# Designing a nanobody against a Halorubrum DUF7344 protein

Target, a DUF7344 domain-containing protein from Halorubrum: MTDTDTSLATLFDVLSHARRRSIILAVACAPAGVQLRTVAEFQYAIEHDVTPTAAATRSVTILQTNLKRSHLEPLEAAGCITRSGDRLHAGPTHGWALALIAVGALVGA

Starting binder, a nanobody (VHH): QVQLVESGGGLVQAEGSLRLSCLVSGDTISGNIAGWYRQAPGKQREFVARIYDYPDIYYADSVRGRFTISKDNSKKTLYLQMGSLQPEDTAVYYCRLLSLFTYWGQGTQVTVSS

The site is mostly helical. It offers a basic patch around target Arg19 and Arg21, a helix end and loop running from Ile46 through Glu47 and His48 to Asp49, and a nonpolar surface at Gly104 and Ala105. Numbering is sequential along each chain, with no antibody scheme applied.

All structures and binding changes here are computed predictions, not laboratory measurements. Each variant is made from, and compared with, the best design so far, called the template. Substitutions are always in the binder.

## I33T and L98N

Binder Ile33 in CDR1 rests against target Glu47, and Leu98 in CDR3 against target Ile46 and Glu47. Making both polar is predicted to destabilize the complex. No reliable pose emerges. Lost nonpolar packing is a plausible cause, though the two substitutions cannot be separated.

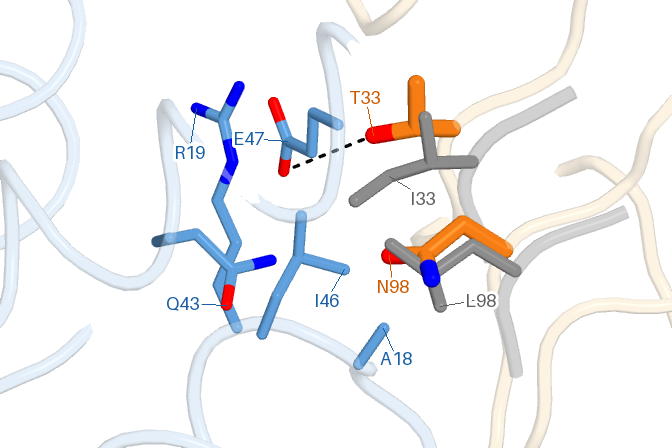
I33T and L98N near target Ile46 and Glu47, with old side chains gray, new ones orange and target residues blue. In every panel, a dashed line is a polar contact in that particular model; only those that persist from model to model count as bonds in the text.

## G31P and F101P

Prolines replace Gly31 in CDR1, whose backbone hydrogen-bonds to that of target Ala18, and Phe101 in CDR3, which lies on target Ala105. The prediction is a strongly destabilized complex, with no dependable pose. Proline restricts the backbone and lacks an amide hydrogen, so either loop may be distorted.

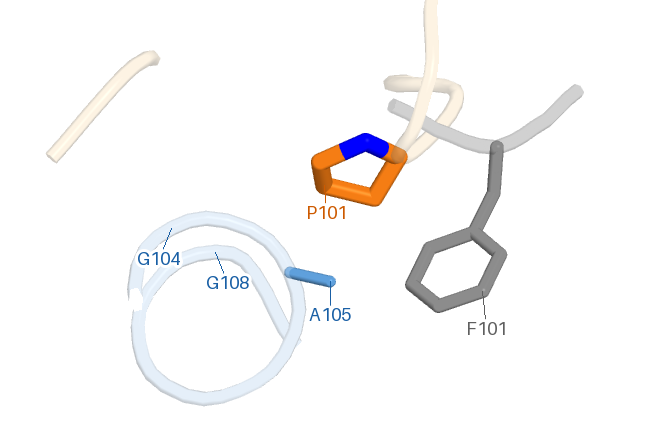
F101P with target Gly104, Ala105 and Gly108.

## R50E and S99A

Arg50 in CDR2 forms a salt bridge with target Glu47 and a hydrogen bond with target His48, while lying near the like charge of target Arg19. Ser99 in CDR3 grazes target Arg21. Glutamate and alanine at these positions are predicted to destabilize the complex greatly. The new contacts are uncertain, but binder Glu50 may repel target Glu47.

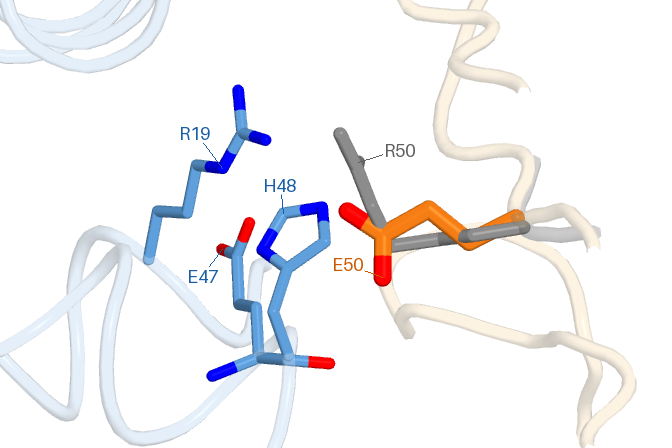
R50E with target Arg19, Glu47 and His48.

## G31S and F101W

Serine adds a side chain at binder Gly31, the backbone partner of target Ala18, while tryptophan enlarges the Phe101 ring over target Ala105. Strong destabilization is predicted, and the binder cannot be placed with confidence. The bulky indole may fit poorly, or CDR1 may miss glycine's flexibility.

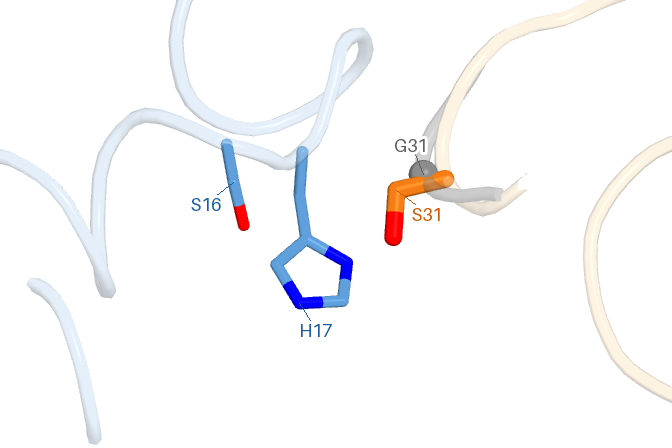
G31S with target Ser16 and His17.

## G31N and Y58D

Binder Gly31, bonded to target Ala18, becomes asparagine. Tyr58 in CDR2, which skims target His48, Ser59 and Ile62, becomes aspartate. Predicted stability is about unchanged, and the template stays. Asn31 keeps the backbone bond and leans on target His17, while Asp58 only brushes target His48. Glycine at 31 thus seems dispensable, although opposing effects could be cancelling.

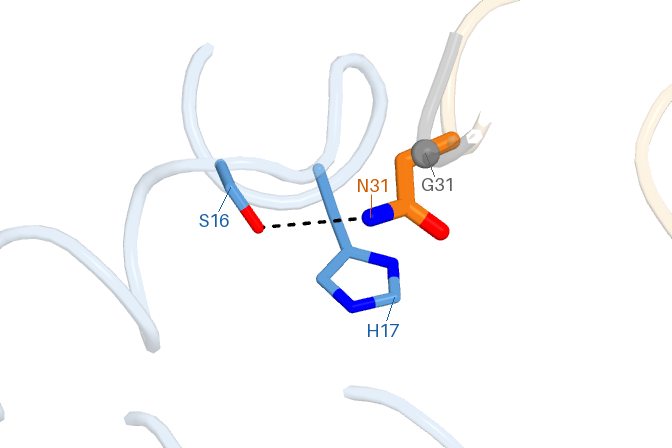
G31N with target Ser16 and His17.

## R96H and L98H

Two CDR3 residues become histidine: Arg96, which hydrogen-bonds to the backbone of target Ile46 and Glu47, and Leu98, which packs against the same pair. This is predicted to destabilize the complex and leaves the pose uncertain. Histidine may offer neither arginine's reach nor leucine's nonpolar fit.

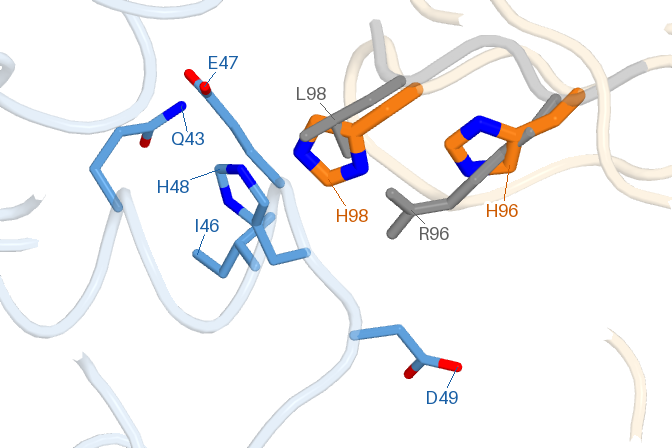
R96H and L98H with target Ile46, Glu47 and their neighbors.

## Y58E and T102I

Glutamate replaces binder Tyr58, in faint contact with target His48, Ser59 and Ile62. Isoleucine replaces Thr102 in CDR3, which has no consistent target contact. The pair is predicted to stabilize the complex, and both substitutions enter the template.

Glu58 hydrogen-bonds to and packs against target His48, while Ile102 just reaches target Ile46. Binder Leu100 gains contact with target Arg21, and binder Leu98 loses it with target Glu47. Glutamate, one carbon longer than aspartate, may span a gap that Asp58 cannot, but Ile102 could also contribute.

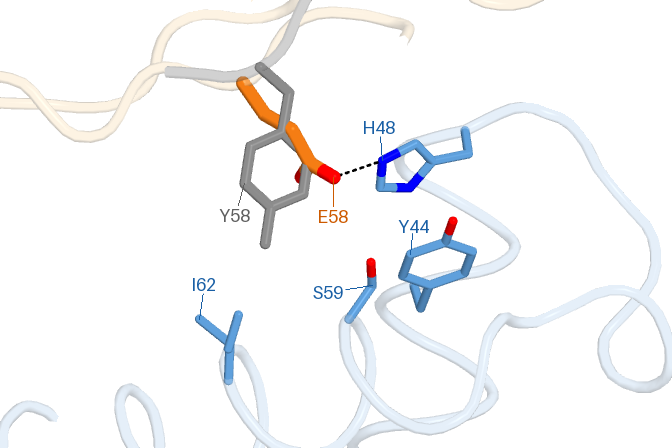
Y58E with target Tyr44, His48, Ser59 and Ile62.

## R96Y and F101V

Binder Arg96, bonded to the backbone of target Ile46 and Glu47, becomes tyrosine, and Phe101, over target Ala105, shrinks to valine. The complex is predicted to be far less stable. No trustworthy pose results, but tyrosine's single hydroxyl seems a poor substitute for arginine's several hydrogen-bond donors, and valine may lose packing.

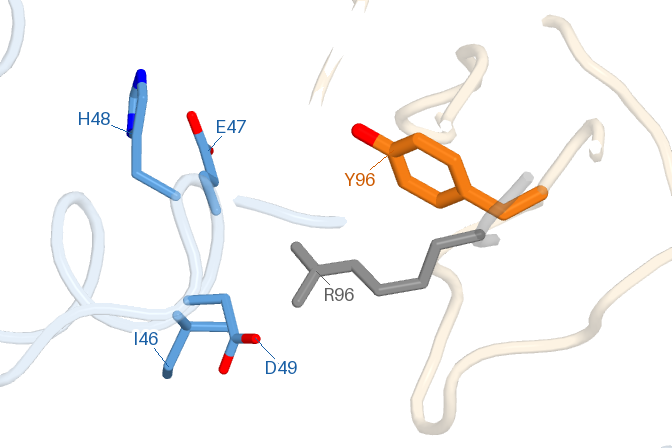
R96Y with target Ile46 through Asp49.

## G31Q

Here the only change is glutamine for binder Gly31, the backbone partner of target Ala18. It is predicted to destabilize the complex. Yet Gln31 retains that bond, adds one to target Ser16, and packs against target Ser16 and His17. These contacts do not explain the loss; a richer set of interactions need not mean a better design.

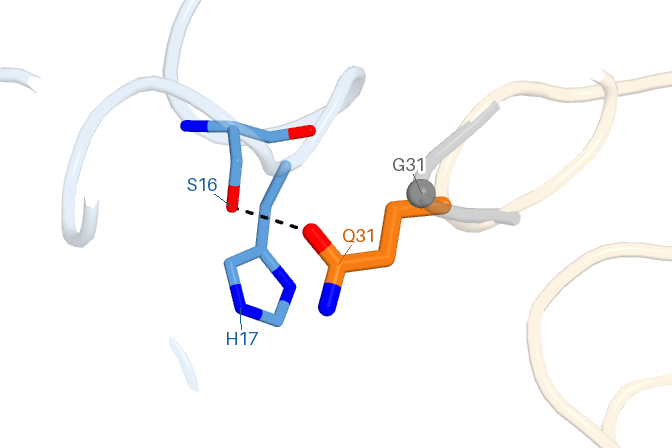
G31Q with target Ser16 and His17.

## S99H

Binder Ser99, lightly touching target Arg21, becomes histidine. The predicted effect is destabilizing. His99 makes the same faint contact, but neighboring binder Leu100 no longer packs against target Arg21. The larger side chain may shift CDR3 while adding nothing of its own.

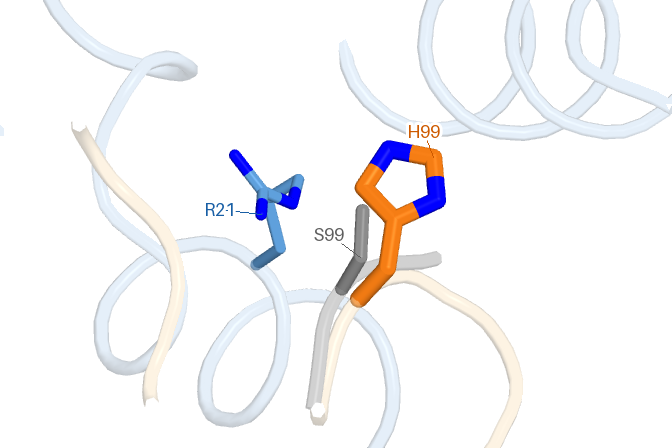
S99H with target Arg21.

## R96H

Histidine again replaces binder Arg96, the hydrogen-bond donor to the backbone of target Ile46 and Glu47, now with Leu98 intact. This single substitution is predicted to destabilize the complex strongly. His96 makes no lasting target contact, probably because it is too short. The result isolates the importance of Arg96, though the contacts do not show why the loss is milder alongside L98H in the earlier template.

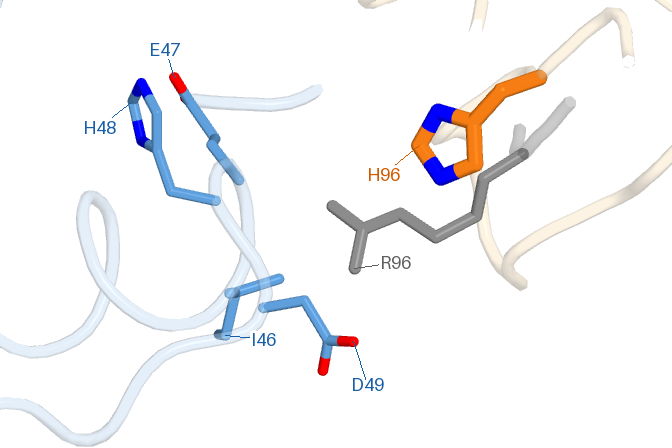
R96H with target Ile46 through Asp49.

## N32I and R96W

Asn32 in CDR1 hydrogen-bonds to target Arg21, and binder Arg96 to the target backbone at Ile46 and Glu47. With isoleucine and tryptophan in their places, a large destabilization is predicted. The pose is unreliable, but neither replacement is likely to reproduce the original polar interactions.

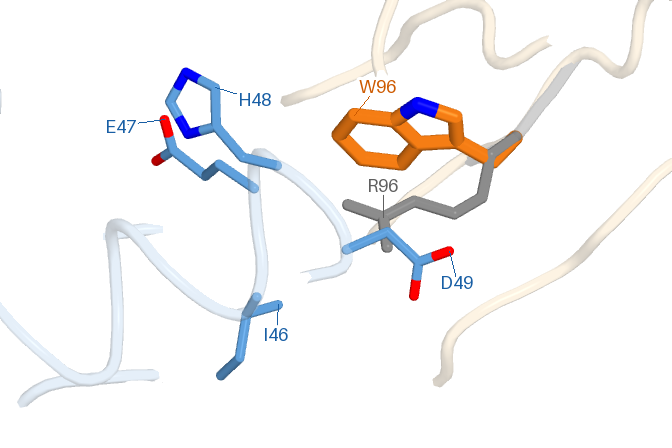
R96W laid onto the template's pose, with target Ile46 through Asp49.

## D56N and S99Y

Asp56 in CDR2, salt-bridged to target Arg19, becomes neutral asparagine. Binder Ser99, at the fringe of target Arg21, becomes tyrosine. Together they are predicted to destabilize the complex severely, and no clear binding geometry remains. The lost charge may matter, as may bulk at 99, which would agree with S99H.

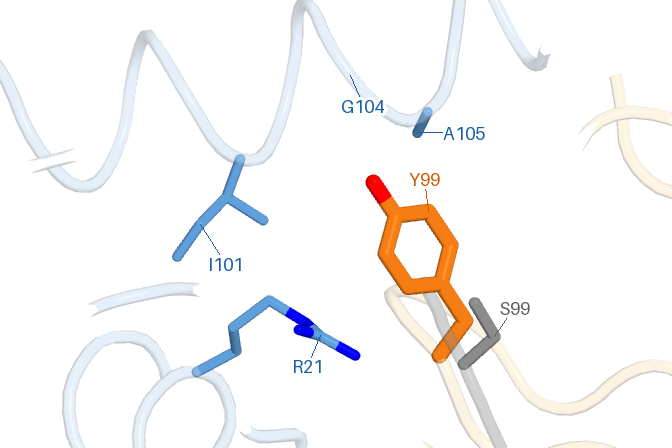
S99Y with target Arg21, Ile101, Gly104 and Ala105.

## Y52K

In this template, Tyr52 of CDR2 lies against target Arg19 and hydrogen-bonds to the backbone of target Ala18 and Arg19. Lysine here is predicted to destabilize the complex.

Lys52 gains a salt bridge to target Glu47 and a hydrogen bond to target His48, but brings positive charge near target Arg19. Binder Arg50 gains contacts with target Glu47 and His48 as framework Tyr37 loses them, and binder Ile33 leaves target Ala18. Repulsion and lost packing probably outweigh the new bonds.

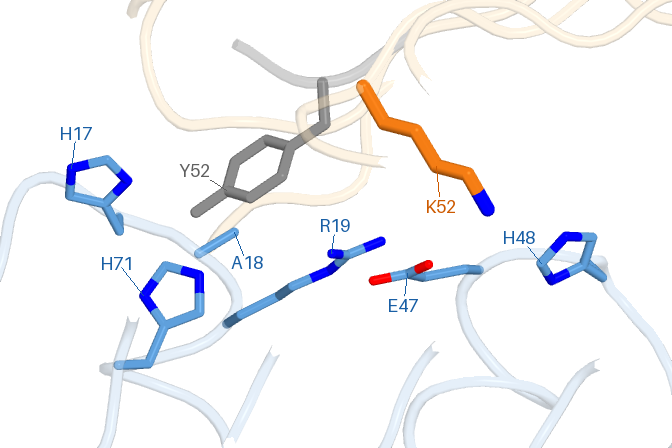
Y52K with target Ala18, Arg19, Glu47 and His48.

## N32D

Aspartate replaces binder Asn32, the hydrogen-bond partner of target Arg21, adding charge with little change in shape. The variant is predicted to form a less stable complex. Asp32 does make a salt bridge with target Arg21, so the contacts leave the loss unexplained. One possibility is that stripping water from the carboxylate costs more than the bridge repays.

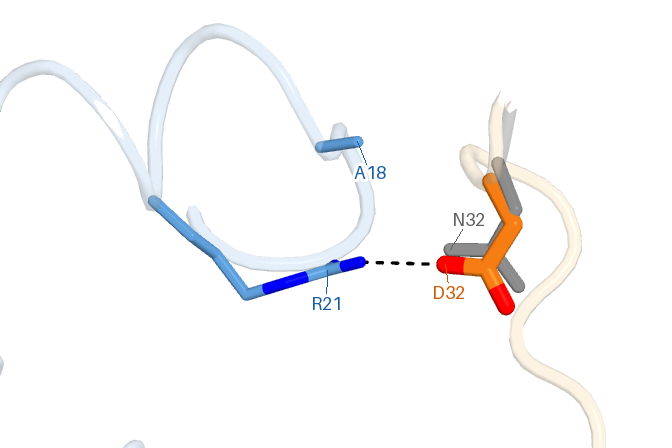
N32D with target Ala18 and Arg21.

## L100Y

Binder Leu100 in CDR3, packed against target Arg21 and Gly104, becomes tyrosine. This is predicted to stabilize the complex, and it is carried forward.

Tyr100 keeps both contacts and extends over target Ile101 and Ala105. Framework Val2 now meets target Gly108, binder Ile33 trades target Ala18 for Arg19, and binder Tyr52 loses its bond to the target Arg19 backbone. Glycine and alanine leave a shallow helix surface, which a flat ring probably covers better than branched leucine.

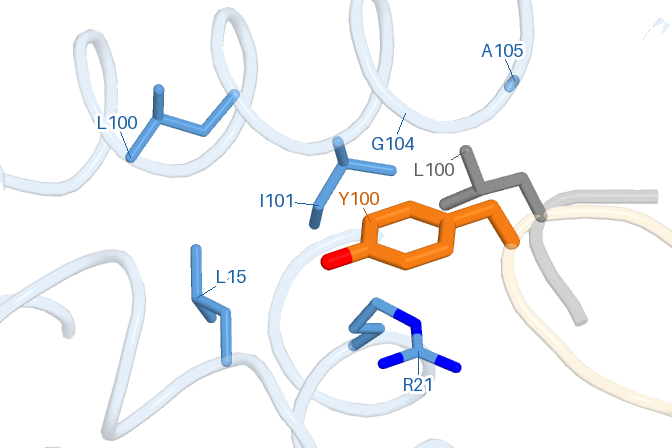
L100Y with target Arg21, Ile101, Gly104 and Ala105.

## Y52W and R96N

Tryptophan replaces binder Tyr52, now resting on target Arg19 and His71, and asparagine replaces binder Arg96, now bonded to the backbone of target Ile46 alone. The pair is predicted to be strongly destabilizing and yields no credible pose. Given R96H, losing arginine could suffice, so the effect of tryptophan remains unknown.

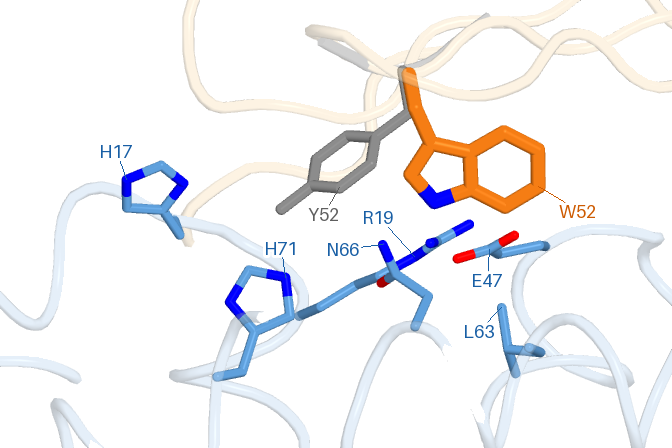
Y52W laid onto the template's pose, with target Arg19, Glu47 and His71.

## R50V and F101L

Binder Arg50, salt-bridged to target Glu47 but close to target Arg19, becomes valine. Binder Phe101, which has no persistent target contact in this template, becomes leucine. The combination is predicted to stabilize the complex and becomes the template.

Val50 only grazes target Glu47, while Leu101 settles on target Ala105. Binder Ile33 regains target Ala18, and binder Glu58 loses its packing against target His48. Relief of repulsion, a better fit at 101, or both may outweigh the lost salt bridge. Unlike glutamate at 50, valine introduces no new charge conflict.

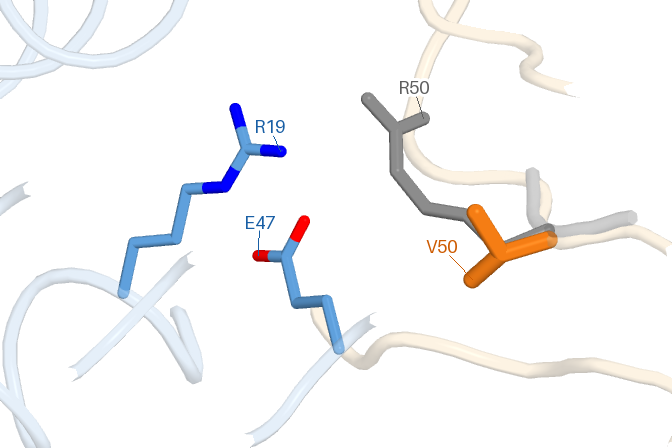
R50V with target Arg19 and Glu47.

## N32V and I102W

Valine replaces binder Asn32, hydrogen-bonded to target Arg21, and tryptophan replaces binder Ile102, in marginal contact with target Ile46. The complex is predicted to be greatly destabilized.

Val32 loses the bond and merely brushes target Ala18, while Trp102 packs against target Ile46. Binder Glu58 and Leu101 gain packing with target His48 and Ala109, respectively, and binder Tyr103 swaps packing against target Gly108 for a bond to its backbone. The missing Asn32 bond is a likely cause, though tryptophan may also displace CDR3.

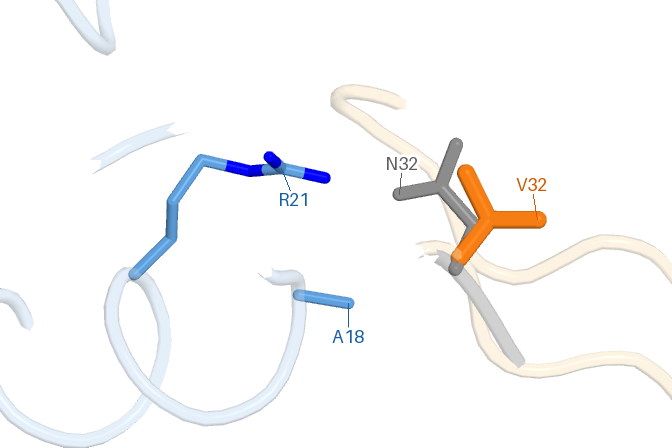
N32V with target Ala18 and Arg21.

## The resulting design

The best design overall carries R50V, Y58E, L100Y, F101L and T102I. Its complex is predicted to be far more stable than the starting one, with a confidently modelled interface.

Its sequence: QVQLVESGGGLVQAEGSLRLSCLVSGDTISGNIAGWYRQAPGKQREFVAVIYDYPDIEYADSVRGRFTISKDNSKKTLYLQMGSLQPEDTAVYYCRLLSYLIYWGQGTQVTVSS

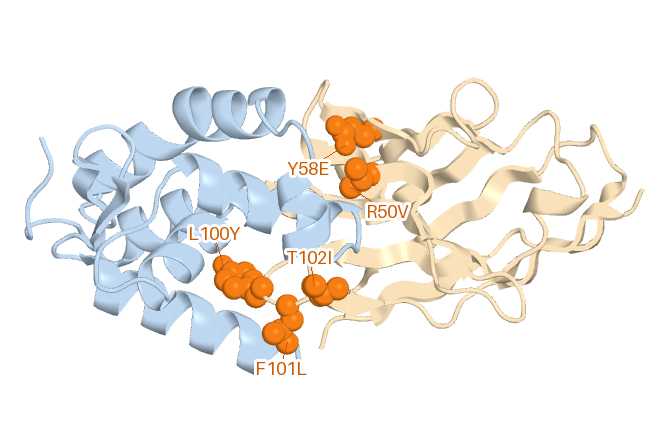
The whole final complex, with the target pale blue, the binder pale orange and side chains that differ from the start as orange spheres.

## What this target wants from a binder

At the target's Ile46 to Asp49 segment, the predictions favor arginine at binder position 96, long enough to hydrogen-bond to the target backbone. Every variant lacking it fares worse. Nonpolar binder Ile33 and Leu98 pack nearby, binder Glu58 bonds to target His48, and framework Tyr37, Arg45 and Phe47 add support.

At the basic patch, they favor neutral binder Asn32 facing target Arg21, with aromatic Tyr52 and acidic Asp56 facing target Arg19. Binder position 50 lies between opposite target charges and appears to suit a small, uncharged side chain, although valine is tested only with F101L.

On the target's Gly104 and Ala105 surface, the clearest predicted gain comes from an aromatic ring at binder position 100. Leucine at 101 and isoleucine at 102 accompany it, each supported only as half of a pair.

The predictions argue against proline in the contacting loops, bulk at binder position 99, glutamine at 31, lysine at 52, and acidic or aliphatic replacements at 32, with firmer evidence where a substitution is tested alone. An added hydrogen bond or salt bridge is not by itself a reason to expect tighter binding.